Student: The target is a ModE family transcriptional regulator from Campylobacter: MQLSARNQLLVEISEVKRGAVNSEIIAKLDEGENLRAIITEQSEEALGLTVNKKVLFIFKASSVILGKVSNEKDLLISAANKIKGKVCDIKLGAVNAEVIIQTRSNHKISSIITNESVKNLDIKMGDEVLALIKASNILIGVNK

The starting binder is a nanobody: EVQLVESGGGLVQAGGSLRLSCVASGISVKNAFMAWYRQPPGNERDWVATITVVKTKYADSVKGRFTVSRDNAKNTLYLQMNSLEPEDTATYYCWDYWRKIWGQGTLVTVSS

This is the structural model for those sequences.
Amino acid sequence: MQLSARNQLLVEISEVKRGAVNSEIIAKLDEGENLRAIITEQSEEALGLTVNKKVLFIFKASSVILGKVSNEKDLLISAANKIKGKVCDIKLGAVNAEVIIQTRSNHKISSIITNESVKNLDIKMGDEVLALIKASNILIGVNK
Amino acid sequence: EVQLVESGGGLVQAGGSLRLSCVASGISVKNAFMAWYRQPPGNERDWVATITVVKTKYADSVKGRFTVSRDNAKNTLYLQMNSLEPEDTATYYCWDYWRKIWGQGTLVTVSS
Repeated sequence: MQLSARNQLLVEISEVKRGAVNSEIIAKLDEGENLRAIITEQSEEALGLTVNKKVLFIFKASSVILGKVSNEKDLLISAANKIKGKVCDIKLGAVNAEVIIQTRSNHKISSIITNESVKNLDIKMGDEVLALIKASNILIGVNK
Repeated sequence: EVQLVESGGGLVQAGGSLRLSCVASGISVKNAFMAWYRQPPGNERDWVATITVVKTKYADSVKGRFTVSRDNAKNTLYLQMNSLEPEDTATYYCWDYWRKIWGQGTLVTVSS
């Protein structure tokens, strides 16, 4: 299966927190760094999500918000996923840019932001940035 | 303990070639975010090339002449330098972006 979502991270589930309506799926990305998805309880049960299962966390590049780490202290953010990375590629388009970051665990996260945002944030190769990803914007895929 | 050790420098005639090595310990070079820099005598360190999980990028002054590669089995980053010019004379350093560490450097001298 090929998916239009540019981010498809192979991760291992470390915790499943089942709620009345939704379930929170936690996967370890690195020491002290987790990636969280919130899906319906029905989907969690149907996919058979259990601890130690390897799954794909899937999200669109347009759903990733980038922030500069130097401003981290001044802003509290409700996003469940705040992933540190370093800018490893910038692909400028006509209006939008694809900014790719590399995490400490060497995962690749793609974001699509406006060229104006690249300029306003002064995003450059090697910059440390924070990728903000809502847990509810993450789909989970499993292999049979 | 993370360490980077450069080697392979020496004296070479203009137009010649050298391959520099950066042996890493304590970190893996596989998919690592690393760079080569150089410091000409009496000057500041200049960026040469950066290798990431996505691509390798080169300074304009070395593009087409220098190539970065990895050997995961030897945990080593290489800088292949071809068509060397006297202005390439410098101490060459490797750099790891996440650990923010330098090696001790290896001297390259290009004679005319």

Where do they meet?

Tutor: The site lies mostly on target strands, spanning K84 to D89 and I100 to K108. The binder reaches it with N31 and F33 in CDR1, T52 to K55 in CDR2, and Y97 and W98 in CDR3. Numbering runs sequentially along each chain, without an antibody scheme. All structures and binding effects here are computed, and none has been checked by experiment.

Student: What happens with the binder substitution F33N?

Tutor: It is predicted to be deleterious. The F33 ring rests against target K86, V87, C88 and Q102, and a small polar amide probably cannot cover that patch. The variant has no reliable placement on the target, so the start remains our working design.

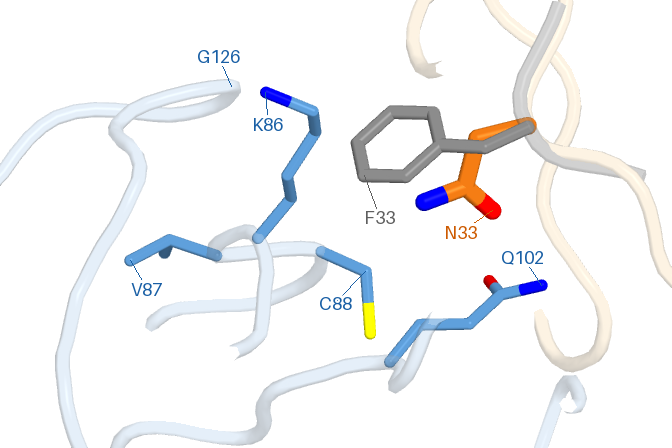
F33N laid onto the earlier pose, with the old side chain gray, the new one orange, and target residues including K86, V87, C88 and Q102 blue. Dashes in these pictures mark polar contacts in a single prediction; the text counts only contacts that most of the models share.

Student: And F33T?

Tutor: Predicted binding is reduced, and F33 stays. Threonine offers a methyl group but likely lacks the ring's reach across V87 and C88 of the target. Its own contacts are uncertain.

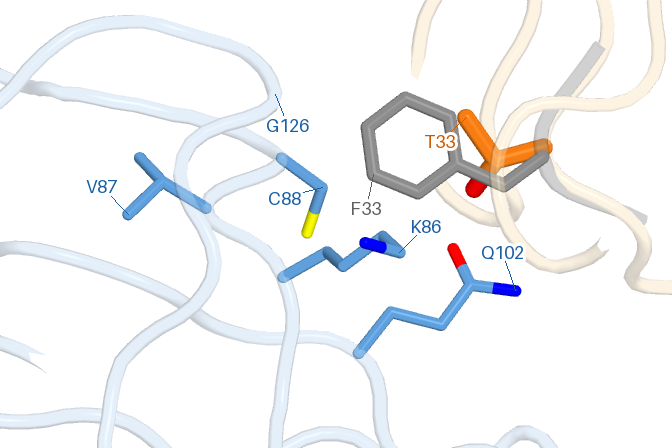
F33T laid onto the earlier pose, near target K86, V87, C88 and Q102.

Student: What does V53Q do in CDR2?

Tutor: The modelled interface deteriorates, so valine stays. Binder V53 hydrogen-bonds through its backbone to target Q102 and lies against Q102 and K108. The variant cannot be placed with confidence, but a polar tip may suit the hydrocarbon stems of those residues poorly.

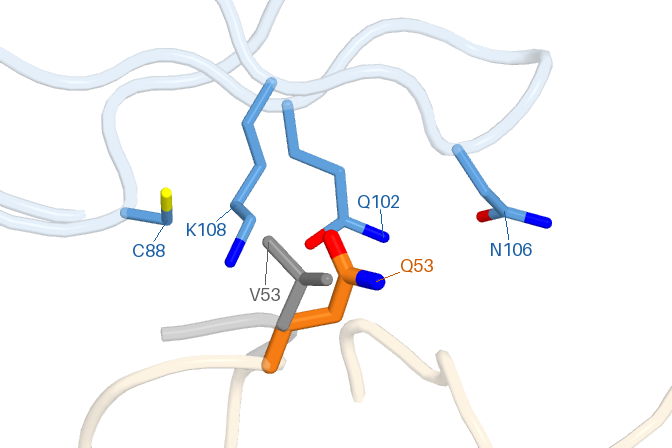
V53Q beside target C88, Q102, N106 and K108.

Student: How does N31T fare?

Tutor: This step is predicted to be deleterious and is dropped. Binder N31 touches target N106 while its backbone bonds to Q102. Threonine branches close to the backbone and might disturb that fit, although no dependable pose shows this.

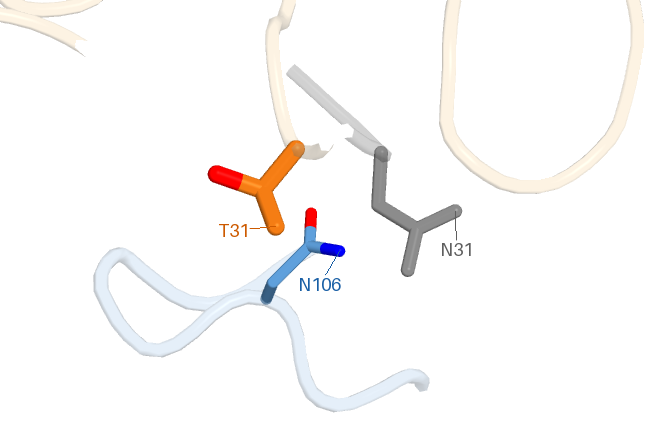
N31T next to target N106.

Student: What about W98H in CDR3?

Tutor: Predicted binding is essentially unchanged. Binder W98 spreads over target K84, G85, K86, T103 and R104. The smaller histidine gives up K84 and G85 but hydrogen-bonds to the backbone of Q102 and T103, so polar bonds may offset lost surface. The working design keeps W98.

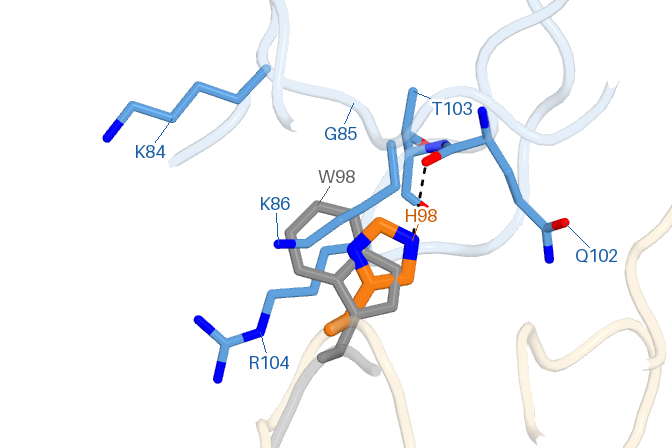
W98H among target K84, G85, K86, Q102, T103 and R104.

Student: And its neighbor, with Y97F?

Tutor: That is predicted to be neutral. Either ring leans on target K86, which suggests that the hydroxyl adds little here. Tyrosine stays.

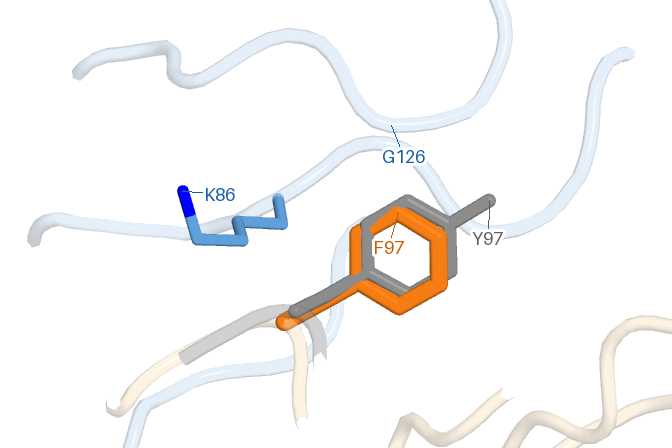
Y97F with target K86 and G126.

Student: What comes of V54Y?

Tutor: Predicted binding is reduced, and V54 is retained. This valine nestles against target C88, D89 and I100. A bulky ring may not fit there, but the variant's position is too uncertain to confirm crowding.

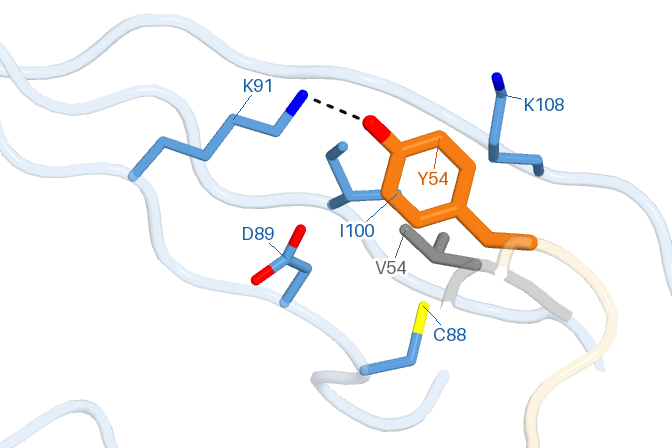
V54Y near target C88, D89, K91, I100 and K108.

Student: How about F33W?

Tutor: The modelled interface deteriorates, with no trustworthy arrangement of the complex. Tryptophan is aromatic but larger than phenylalanine. Taken with asparagine and threonine, it suggests that the target patch around V87 and C88 selects for size and shape as well as nonpolar character. F33 remains.

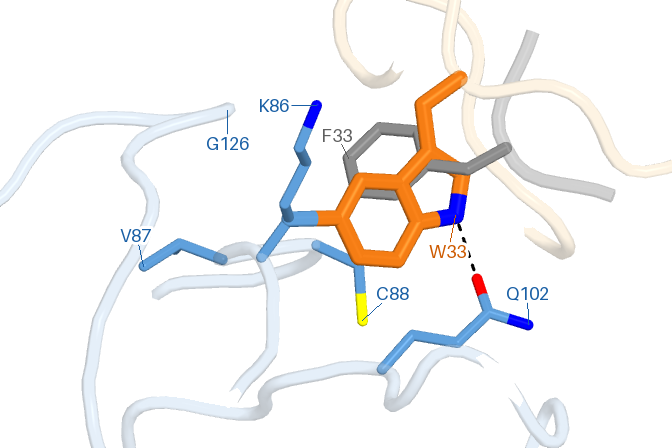
F33W at target K86, V87, C88 and Q102.

Student: What does V53S give?

Tutor: It is predicted to be deleterious and is set aside. The new contacts are unresolved, but serine has less hydrocarbon than valine to lay against target Q102 and K108. Like glutamine, it points to a preference for a nonpolar side chain.

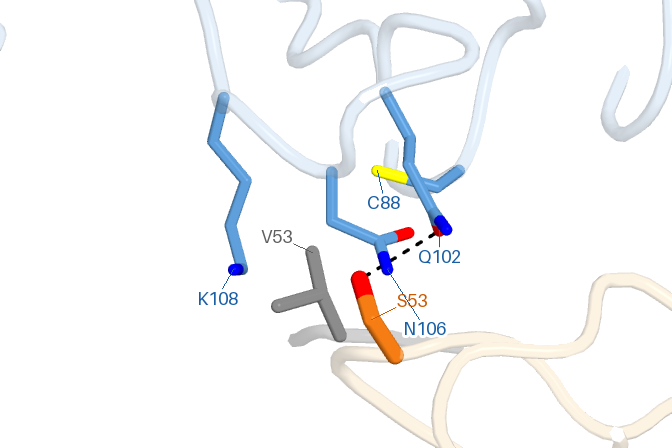
V53S beside target C88, Q102, N106 and K108.

Student: And V53L?

Tutor: Predicted binding is improved, and L53 enters the working design. Leucine keeps the backbone bond to target Q102 and the contacts with Q102 and K108, while binder V54 loses touch with target I100. The contacts alone don't explain the gain, though a longer aliphatic chain may fill the space more snugly.

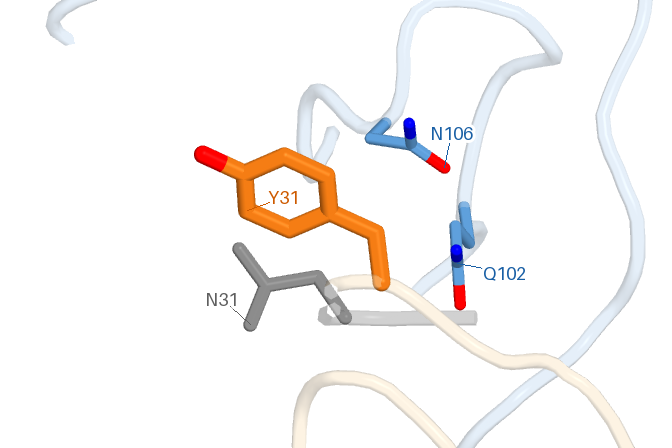
N31Y, a separate substitution, near target Q102 and N106.

Student: What is the result of N31Y, the step just before V53L?

Tutor: Against the starting design, predicted binding is reduced, so it is not carried forward. Tyrosine may be too large for the spot where asparagine meets target N106 and Q102, though the variant has no reliable pose.

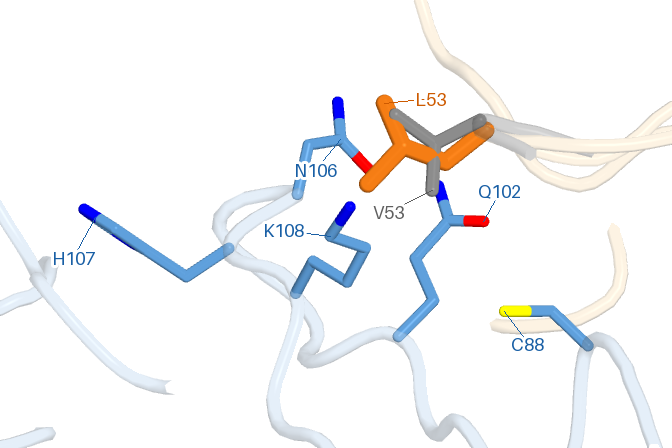
V53L beside target C88, Q102, N106, H107 and K108.

Student: With L53 in place, what does N31L do?

Tutor: The modelled interface deteriorates sharply, and N31 stays. Leucine is close to asparagine in size but lacks its amide, so polarity beside target N106 may matter. No credible pose is available to check that.

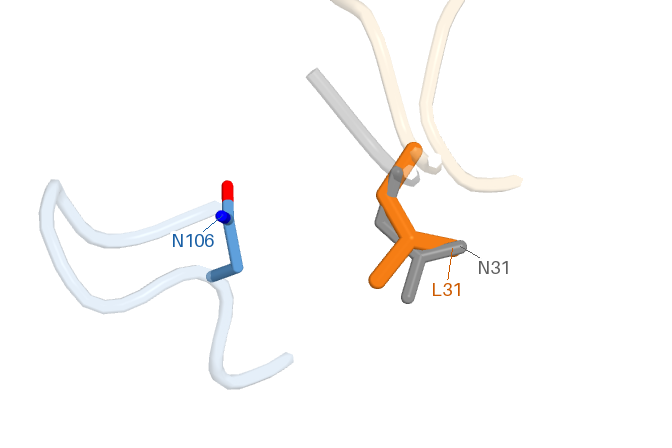
N31L next to target N106.

Student: And L53F?

Tutor: It is predicted to be strongly deleterious, so L53 is kept. Where the ring would sit is unclear. Being nonpolar seems insufficient here, and the space by target Q102 and K108 may accept a flexible aliphatic chain more readily than a rigid ring.

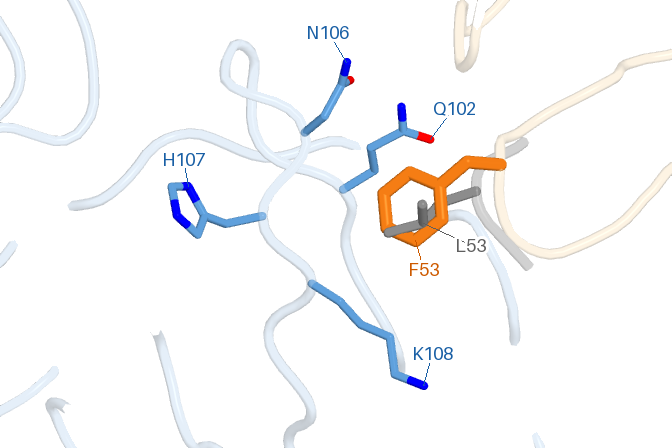
L53F near target Q102, N106, H107 and K108.

Student: What happens with T52N?

Tutor: The modelled interface improves, and N52 is carried forward. Threonine simply touches target C88, whereas asparagine also hydrogen-bonds to its backbone. Binder T50 gains contact with target M125. Meanwhile, binder Y97 leaves target K86, and binder K30 and W98 lose hydrogen bonds to target N106 and T103, respectively. The new interactions plausibly outweigh those losses.

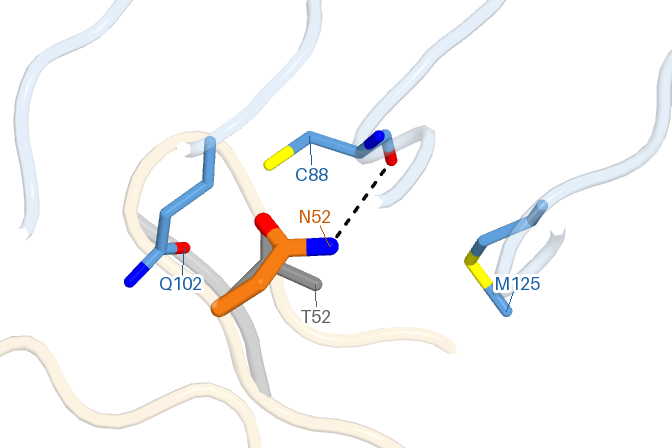
T52N with target C88, Q102 and M125.

Student: How does Y97L fare?

Tutor: Predicted binding is reduced, so Y97 stays. Tyrosine now rests on target G126, while leucine meets K86 instead, and binder T50 loses target M125. Binder W98 gains bonds to the backbone of target Q102 and T103, and binder K100 is no longer close to the like-charged target K86. These mixed changes don't settle the cause, but the neutral Y97F suggests that a ring matters.

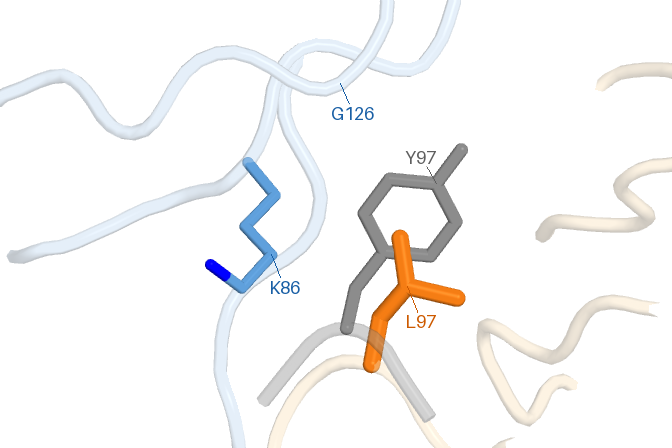
Y97L with target K86 and G126.

Student: What about K100E?

Tutor: This step is predicted to be beneficial, and E100 joins the working design. Binder K100 holds a positive charge near target K86, and glutamate replaces that likely repulsion with a salt bridge. Binder W98 also gains hydrogen bonds to the backbone of target Q102 and T103, which may contribute.

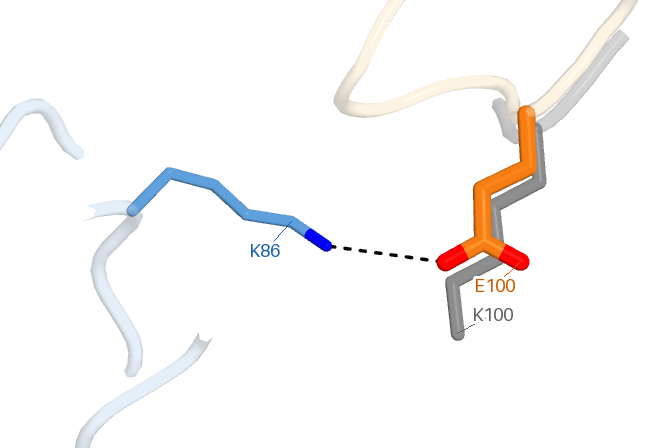
K100E facing target K86.

Student: What does N31T do in this background?

Tutor: Predicted binding is greatly reduced, and N31 is retained. Threonine keeps the backbone bond to target Q102 and the contact with N106, even adding a hydrogen bond to N106. However, binder W98 loses target K84 and its bonds to the Q102 and T103 backbone. A local gain apparently comes at a greater cost in another loop.

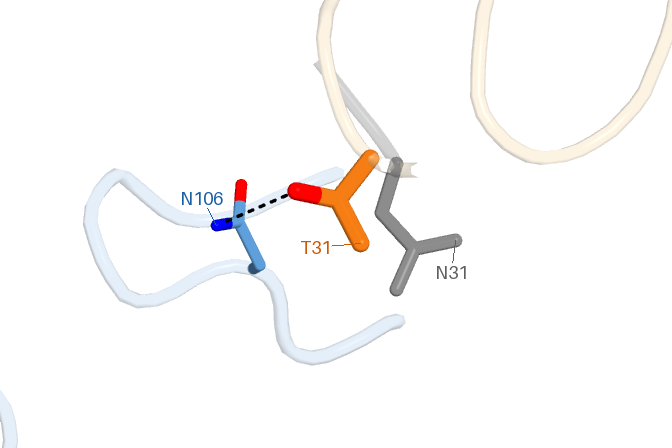
N31T beside target N106.

Student: And K57Y?

Tutor: It is predicted to be neutral, so K57 stays. Both side chains touch target M125, and tyrosine adds hydrogen bonds to D89 and the C88 backbone, while binder L53 reaches target H107. Yet binder V54 loses target C88, and binder K55 loses its contact and salt bridge with D89. The gains and losses seem to cancel.

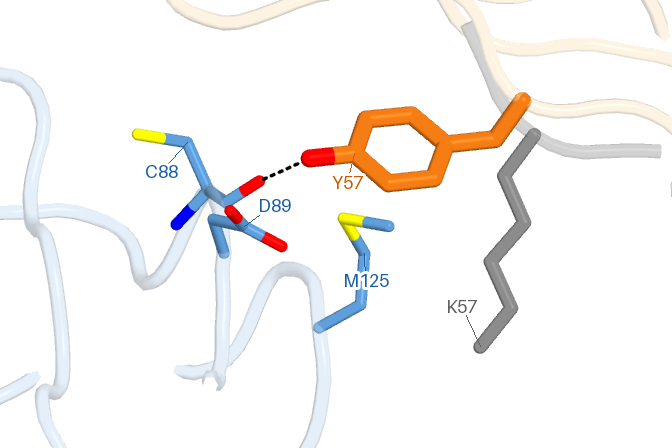
K57Y near target C88, D89 and M125.

Student: Which design comes out best overall?

Tutor: The one carrying V53L, T52N and K100E. Its predicted binding is greatly improved over the start, with moderate confidence in the modelled interface. Its sequence is: EVQLVESGGGLVQAGGSLRLSCVASGISVKNAFMAWYRQPPGNERDWVATINLVKTKYADSVKGRFTVSRDNAKNTLYLQMNSLEPEDTATYYCWDYWREIWGQGTLVTVSS

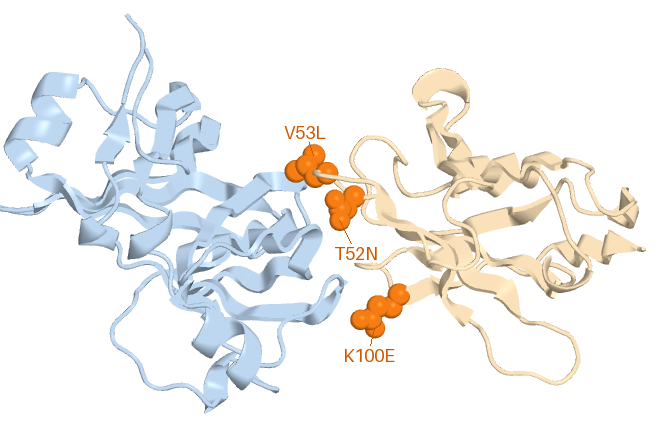
The final complex, with the target pale blue, the binder pale orange, and the side chains from V53L, T52N and K100E as orange spheres.

Student: So what does this target want from a binder?

Tutor: The predictions favor phenylalanine at binder position 33, covering target K86 to C88 and Q102, and asparagine at 31, beside target N106. In CDR2 they favor an amide at 52 to bond with the target's C88 backbone, leucine at 53 against Q102 and K108, and a compact valine at 54. In CDR3, an aromatic ring suits 97, and either tryptophan or histidine serves at 98. Opposite charges pair binder E100 with target K86 and binder K55 with target D89.

They disfavor replacing N31 or F33, polar or aromatic side chains at 53, a bulky ring at 54, leucine at 97, and a positive charge facing target K86. They also suggest judging each new hydrogen bond by what the rest of the interface gives up for it.